Interviewer: We start with a minibinder against a sigma-70 family RNA polymerase sigma factor from an unclassified Nocardioides.

The target, possibly one domain of the protein: MVSEVDDWLVSIAPTLLAYFVRRVVSAEDAADLLGETLLQLWRRADALLDDPHDARMYAFGVARNVLRGHRRTNQRRSALAGRLRSELSSVDEVAHPADERVMDLRAALDRLKPIDQEILRLVHWDGLSLVETATVIGMREATVRSRYHRVRARLRQQLE

The starting design: MSFLFLLSEVARVVPKIFDASSEEDELYYGLLEALQSDDGEGEEEIFERNKKRNEELEEEIRKEFEAALKER

Predicted starting complex, target first:
Amino acid sequence: MVSEVDDWLVSIAPTLLAYFVRRVVSAEDAADLLGETLLQLWRRADALLDDPHDARMYAFGVARNVLRGHRRTNQRRSALAGRLRSELSSVDEVAHPADERVMDLRAALDRLKPIDQEILRLVHWDGLSLVETATVIGMREATVRSRYHRVRARLRQQLE
Amino acid sequence: MSFLFLLSEVARVVPKIFDASSEEDELYYGLLEALQSDDGEGEEEIFERNKKRNEELEEEIRKEFEAALKER
């Protein structure tokens, strides 16, 4: 029997998958994170459906928390794996971008504070407004707006 | 479409979508274009372009979910 909650979860799944595929390196991780996020939303869905826009932003918040938890677990494993790998030589053969500007942007983005990286990605990759980004991160809109503009100016200067 | 059925199929469906939607360079080119705009002047256009691009990706993913689930 299909419920209103079921319909909403089916409708939001593409949004959540788009979020994960831009942030993880494997399809297995994307599937695991999507499944966990949908289950967490299902457990709380009754309270969410009173306001669909708030429900969408809440879903991004859950996805963000699930991803952050995943990264904390991987950091612990990666630290151990990193020590083991430093005793073995390894070659990362990654195709370089076709354009040096993309390479420079990746490097500049990686040097930003994590919160500034997240603001840029939510706005430019996930298509959120600054207000929506503030809701997802749990920061004031004025603060997100100020950081966004400052970071854009900094990146523009670094890439000239 | 039932949520429980969707959940049971995520592990099968997501790899198909993941392989088809790898456009990493395009995301970075979009950001480069946004950085060339003056503060405030092109901002609304940037946000609308980002929103439209994301809506297109979400729609592509939705169609892949529907197609993959019909194969069963």
């Amino acid at each position: 029997m299909v419920s209103e909650v079921d319909d909403w979860l089916v409708s939001i799944a593409p949004t959540l998958l788009a979020y994960f595929v831009r942030r993880v390196v494997s399809a297995e991780d994307a599937a695991d994170l999507l499944g966990e996020t949908l289950l967490q939303l299902w457990r709380r869905a009754d309270a969410l459906l009173d306001d669909p826009h708030d429900a969408r932003m809440y879903a991004f918040g859950v996805a963000r928390n699930v991803l952050r938890g995943h990264r904390r677990t991987n950091q612990r494993r990666s630290a151990l794996a990193g020590r083991l790998r430093s005793e073995l030589s390894s070659v990362d053969e990654v195709a370089h971008p076709a354009d040096e500007r993309v390479m420079d942007l990746r490097a500049a983005l990686d040097r930003l504070k994590p919160i500034d990286q997240e603001i840029l990605r939510l706005v430019h990759w996930d298509g959120l407004s600054l207000v929506e980004t503030a809701t997802v991160i749990g920061m004031r809109e004025a603060t997100v707006r100020s950081r966004y503009h400052r970071v854009r100016a900094r990146l523009r200067q670094q890439l000239e | 479409m039932s949520f429980l059925f969707l959940l049971s199929e995520v592990a099968r469906v997501v790899p198909k979508i993941f392989d088809a939607s790898s456009e990493e360079d395009e995301l970075y080119y979009g950001l480069l274009e946004a950085l060339q705009s003056d503060d405030g002047e092109g901002e609304e256009e940037i946000f609308e372009r980002n929103k439209k691009r994301n809506e297109e990706l979400e729609e592509e993913i939705r169609k892949e979910f529907e197609a993959a689930l019909k194969e069963r």

How does it sit?

Designer: All structures and binding outcomes here are computer predictions, not measurements. The binder's first helix lays hydrophobic side chains along the target from W42 to V21. Its second covers target V102, L105 and W125, and its third runs from target Y148 past D126 to P14.

Interviewer: The first round mutates the binder with A11I and L32F. A11 grazes target A31, and L32 rests on target R101, V102 and L105. What happens?

Designer: The predicted effect is neutral, so the starting design remains the current lead. I11 finds no steady partner, and F32 trades target V102 for L159. The extra bulk seems to add little.

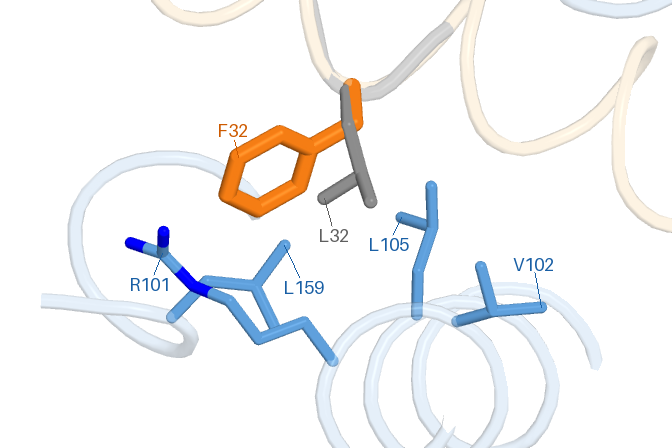
L32F beside target R101, V102, L105 and L159, with the old side chain gray, the new one orange and target residues blue. In every panel, a dashed line is a polar contact in that particular model; the text follows the consensus of the predictions, so the two can differ.

Interviewer: What about F18Y and F47L? F18 covers target V21, V25 to A27, and A30; F47 meets target V123, L130 and Y148.

Designer: They have little predicted effect. The new hydroxyl hydrogen-bonds to the target backbone from V24 to S26, while L47 keeps only L130. A gain and a loss may cancel.

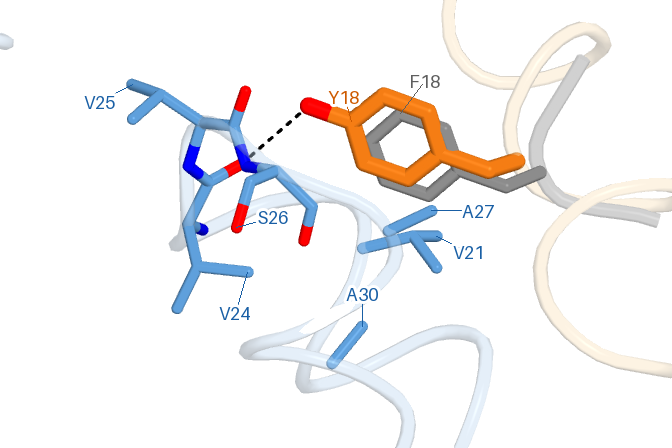
F18Y with target V21, V24, V25, S26 and A27.

Interviewer: Next come L32E, in that same spot by target R101, and E43D, where the glutamate hydrogen-bonds to target H149.

Designer: Neutral again in the prediction. E32 forms a salt bridge with target R101, and D43 with target R152. Those charge pairs may offset the lost hydrophobic packing and hydrogen bond.

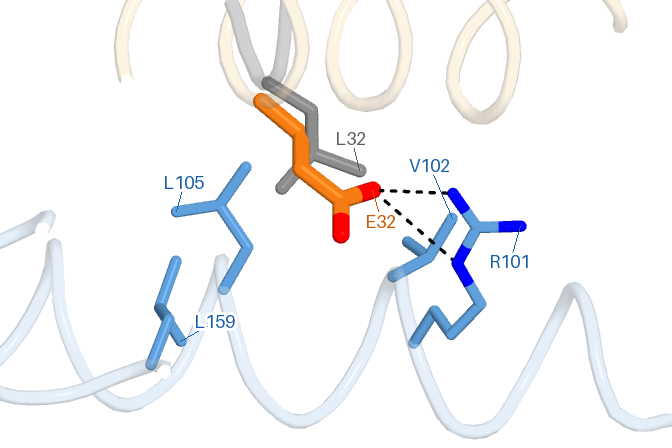
L32E near target R101, V102 and L105.

Interviewer: And V14M with N54W? V14 sits against target L17, A30 and A31, while N54 hydrogen-bonds to target R22 and the D126 backbone.

Designer: The predicted effect is negative. Both larger residues touch more, M14 adding target A27 and L34, and W54 adding target T15, R56 and G127. But both of N54's hydrogen bonds disappear. That loss, or crowding at position 14, could be the cost.

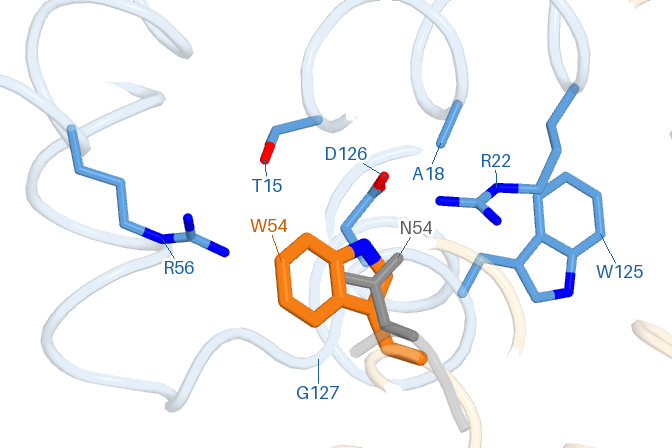
N54W among target T15, R22, R56, D126 and G127.

Interviewer: How about E24D and Y29R? E24 forms a salt bridge with target R106; Y29 hydrogen-bonds to target D99 and leans on V102.

Designer: The predicted effect is negligible. D24 only brushes R106, and R29 keeps just V102, suggesting that those two polar links are dispensable here.

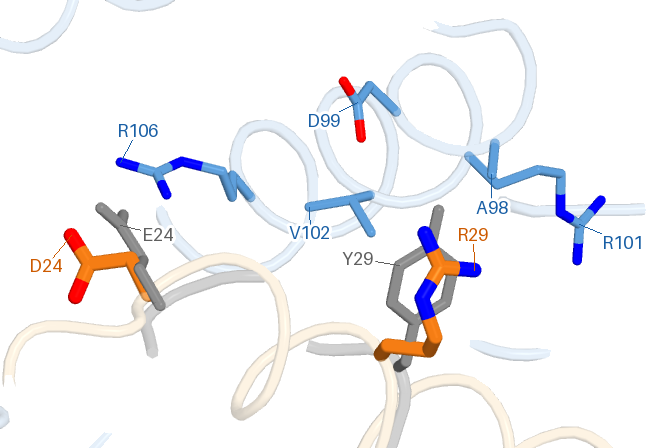
Y29R and E24D with target D99, V102 and R106.

Interviewer: Now L35M, E43Q and N54Y. On the target, L35 touches R152, L155 and R156, E43 meets H149, and N54 links R22 with D126.

Designer: Together their predicted effect is neutral. M35 adds target L120 and H124, Q43 hydrogen-bonds to target Y148, and Y54 bonds to the target's T15 backbone while lying against A18, F60 and D126. New contacts apparently just replace old ones.

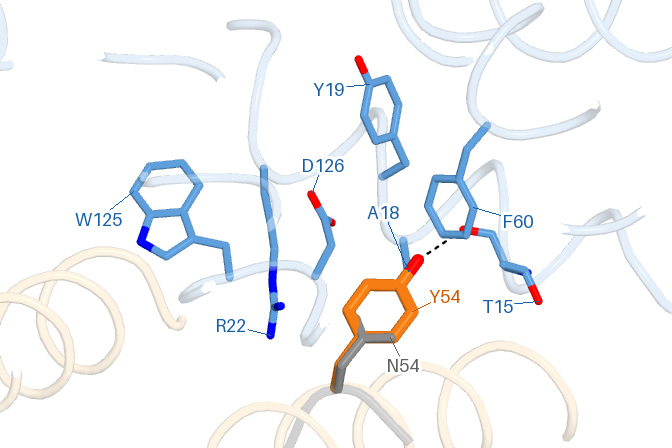
N54Y amid target T15, A18, R22, F60 and D126.

Interviewer: Then M1F, Y28F and E33Y. M1 skims target V10, Y28 nestles among target V102, L105, R106, L109 and W125, and E33 has no steady partner.

Designer: The predicted effect is positive, and this becomes the current lead. F28 keeps the same neighbours, F1 grazes target D6, and Y33 stays unengaged. Elsewhere, binder E23 gains a salt bridge with target R22. The largely hydrophobic pocket may prefer a ring without a hydroxyl, but no single mutation can be credited.

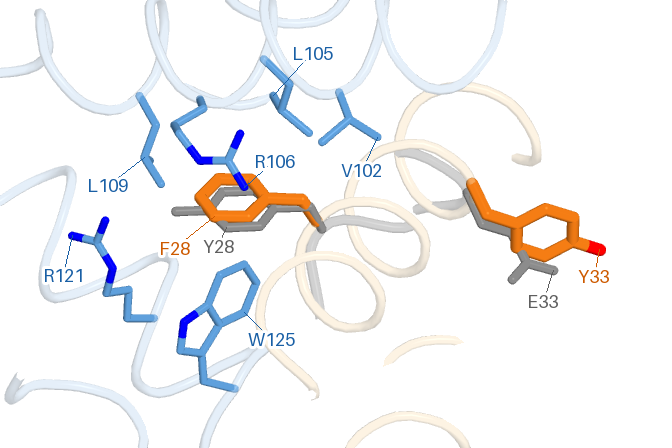
Y28F and E33Y with target V102, L105, R106, L109 and W125.

Interviewer: From there, what do F1P, E24D and Y29M do? F1 brushes target D6, E24 pairs with target R106, and Y29 contacts target A98, D99 and V102.

Designer: Their predicted effect is about nil. P1 and D24 keep those contacts, while M29 retains only V102. Again, the hydrogen bond to D99 looks optional.

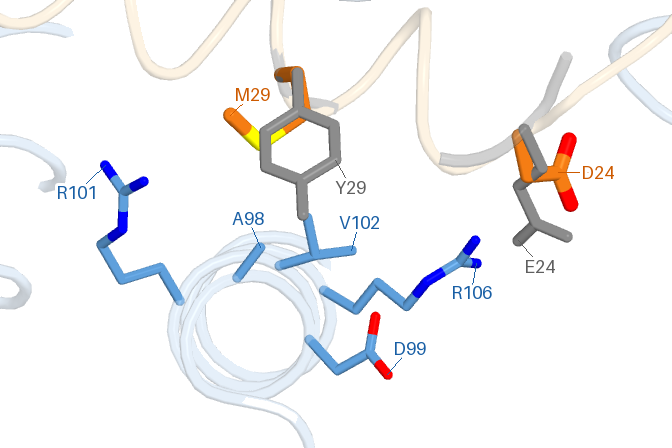
Y29M and E24D beside target A98, D99, V102 and R106.

Interviewer: Consider V14E, P15F and D25W. V14 lies on target L17, A27, A30 and A31, P15 touches target A27, and D25 pairs with target R106.

Designer: That set has a negative predicted effect. F15 spreads toward target V21 and W25 reaches target H96 and V102, but E14 hardly meets L17, and binder F3 loses target L38 and W42. A charge on this hydrophobic patch plausibly unsettles the first helix.

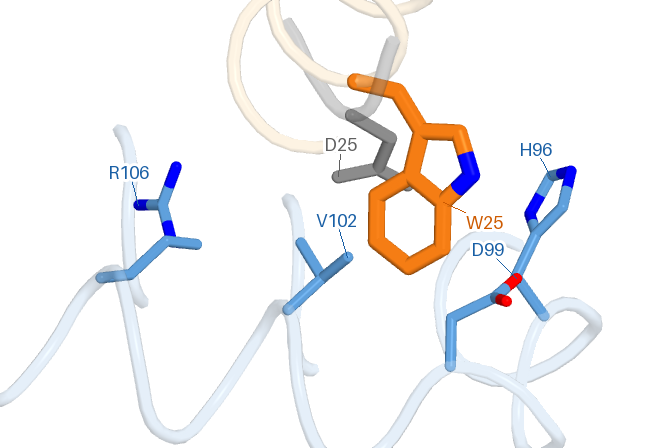
D25W near target H96, D99, V102 and R106.

Interviewer: What of F18Y, L32M and I46Y? F18 covers target V21 and V24 to A27, L32 meets target R101 and L105, and I46 skims target H124 and R152.

Designer: The predicted effect is strongly negative. Y18 hydrogen-bonds to the target backbone and Y46 to H124, while M32 loses L105 and binder E23 loses its salt bridge. F18Y and other residues at 32 are tolerated in earlier rounds, which casts suspicion on I46Y or the combination, but the contacts don't explain so large a drop.

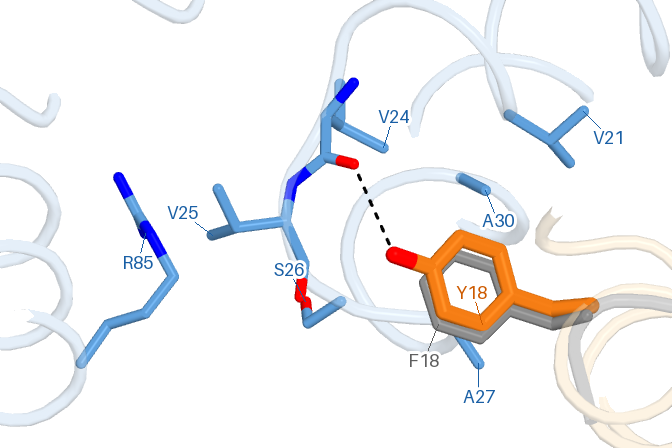
F18Y alongside target V21, V24, V25, S26 and A27.

Interviewer: Next are F1P, F18M and D25E, with F1 still near target D6, F18 on that same patch and D25 paired with target R106.

Designer: Here the predicted effect is positive, and all three enter the current lead. P1 still grazes D6, M18 keeps most of the patch, and E25 gives up the salt bridge. The backbones of binder S2 and F3 gain hydrogen bonds to D6. Proline might organize that end, though F1P also appears in a neutral round, so the cause is uncertain.

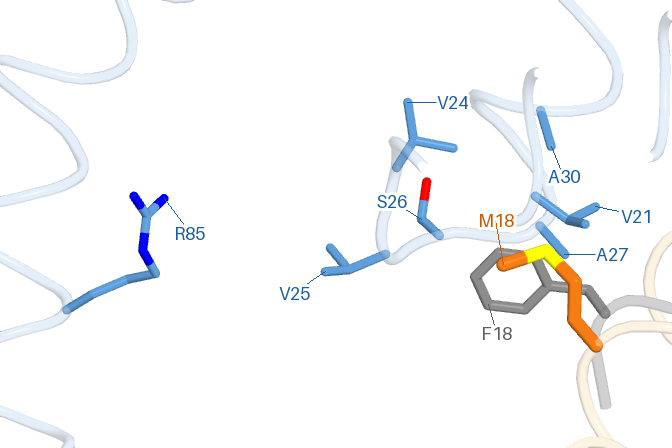
F18M with target V21, V25, S26 and A27.

Interviewer: And S37M with L57F? S37 lightly touches target R152 and R156, and L57 rests on target A18.

Designer: The pair has a positive predicted effect and joins the current lead. M37's backbone hydrogen-bonds to both arginines, F57 spans target A18, V21 and R22, and binder R53 gains target W125. The ring may fill space that leucine leaves open, although neither mutation is tested alone.

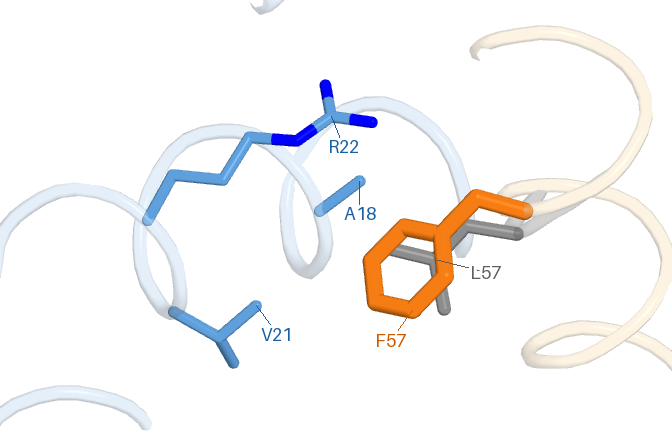
L57F against target A18, V21 and R22.

Interviewer: How do S2T and E24D fare? S2 skims target D6 and V10; E24 pairs with target R106 but lies near the like-charged target E93.

Designer: Their predicted effect is negative. T2 touches target V10 and makes a backbone hydrogen bond to D6, and D24 keeps the salt bridge. These contacts don't account for the decline.

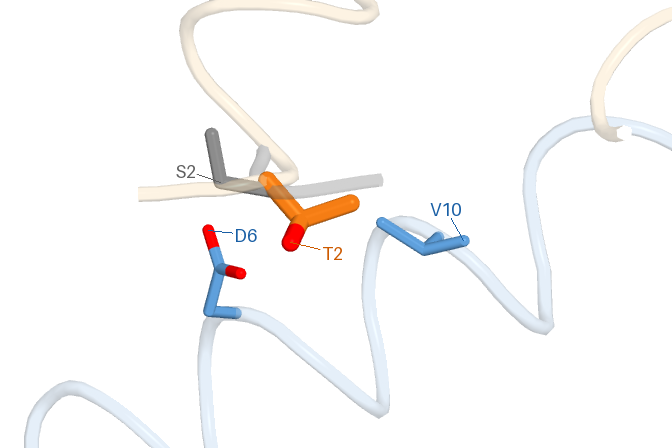
S2T beside target D6 and V10.

Interviewer: Now F3L, Q36L and L69F. F3 sits among target D6, L9, L38 and W42, and the other two lack steady partners.

Designer: The predicted effect comes out neutral, with the binder shifting position. L3 keeps only L9 and W42, L36 engages target R152, L155 and R156, and F69 grazes target V10. The gains at 36 may compensate for the lost ring.

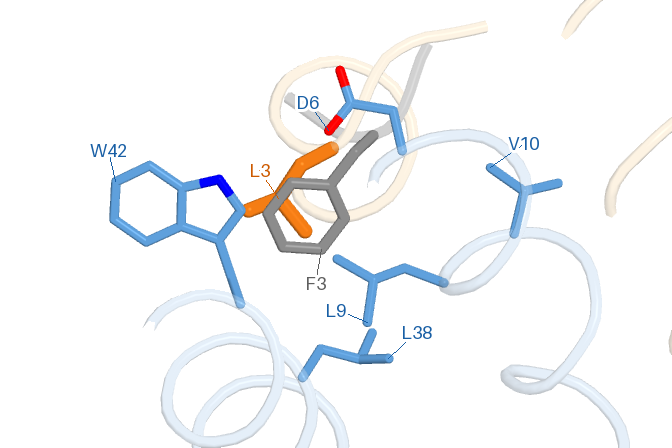
F3L among target D6, L9, L38 and W42.

Interviewer: What if F3L, in that same pocket, comes with N54S, where the asparagine links target R22 and D126?

Designer: Then the predicted effect is negative. S54 preserves both hydrogen bonds, but L3 loses target L38 and W42, and binder L7 loses target G35 and L39. Looser packing of the first helix is the likelier cause.

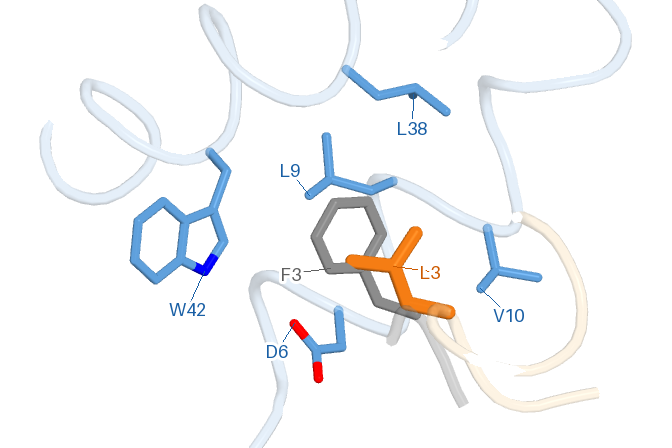
F3L with target D6, L9, V10, L38 and W42.

Interviewer: Take F47I and L69F. F47 lies on target V123, L130 and Y148, while L69 has no lasting contact.

Designer: There is no appreciable predicted effect. I47 touches only target S129, and F69 brushes target V10. As with leucine earlier, position 47 seems able to manage without a ring.

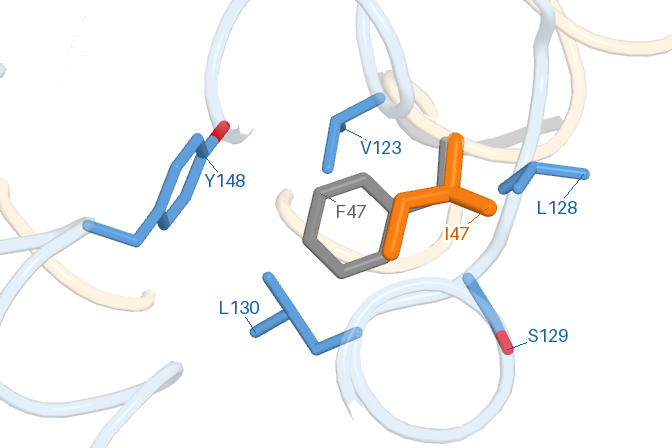
F47I near target V123, S129, L130 and Y148.

Interviewer: What about S2T, S21A and E24D? S2 is near target D6 and V10, S21 has no steady partner, and E24 pairs with target R106.

Designer: This combination's predicted effect is negative. T2 hydrogen-bonds to D6, A21 meets target V21, and D24 switches to target R22, which binder E23 loses. E24D appears in neutral rounds without S2T, so the threonine or the pairing may be responsible.

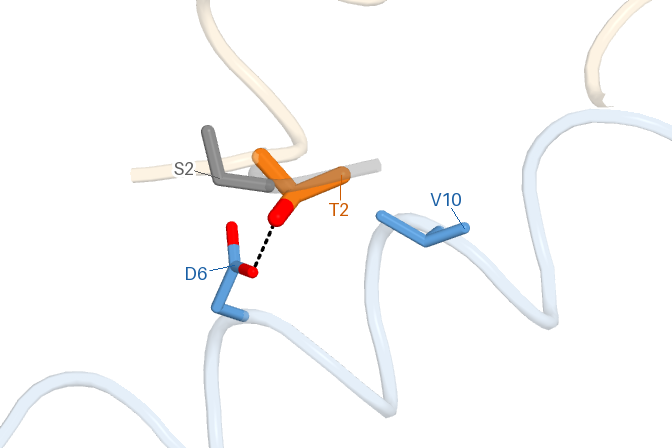
S2T next to target D6 and V10.

Interviewer: And F3W with E23Y? F3 occupies its pocket by target L38 and W42, and E23 forms the salt bridge with target R22.

Designer: The effect is predicted to be negative. W3 adds target L39, but binder L7 loses it, and binder V14 loses target A30 and A31. Y23 touches R22 without pairing charges. Either an oversized ring or the missing salt bridge could explain it.

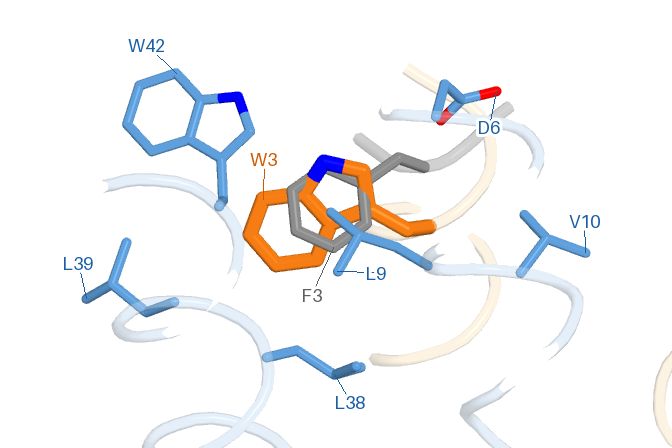
F3W amid target D6, L9, L38, L39 and W42.

Interviewer: Which design is best overall?

Designer: The current lead, carrying M1P, F18M, D25E, Y28F, E33Y, S37M and L57F. Their combined predicted effect is strongly positive relative to the start, and the interface is modelled with confidence.

Its sequence: PSFLFLLSEVARVVPKIMDASSEEEELFYGLLYALQMDDGEGEEEIFERNKKRNEEFEEEIRKEFEAALKER

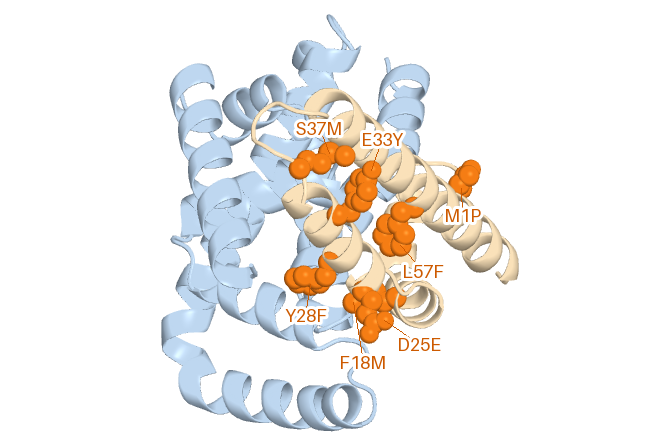
The final complex, with the target pale blue, the binder pale orange and side chains that differ from the start as orange spheres.

Interviewer: So what does this target want from a binder?

Designer: The predictions favor hydrophobic contacts along all three helices: phenylalanine at binder position 3 by target L38 and W42, a compact valine at 14, methionine at 18, phenylalanine at 28 by target L105 and W125, and another at 57 over target A18 and V21. Around them, the favored design pairs binder E23 with target R22, hydrogen-bonds binder N54 to target R22 and D126, and offers backbone to target R152 and R156. Binder positions 29, 32, 43 and 47 appear more forgiving.

The predictions disfavor combinations that put charge or bulk at 14, resize the side chain at 3 without compensation, place tyrosine at 23 or 46, or pair S2T with E24D. Because the mutations always come in groups, each preference remains an inference.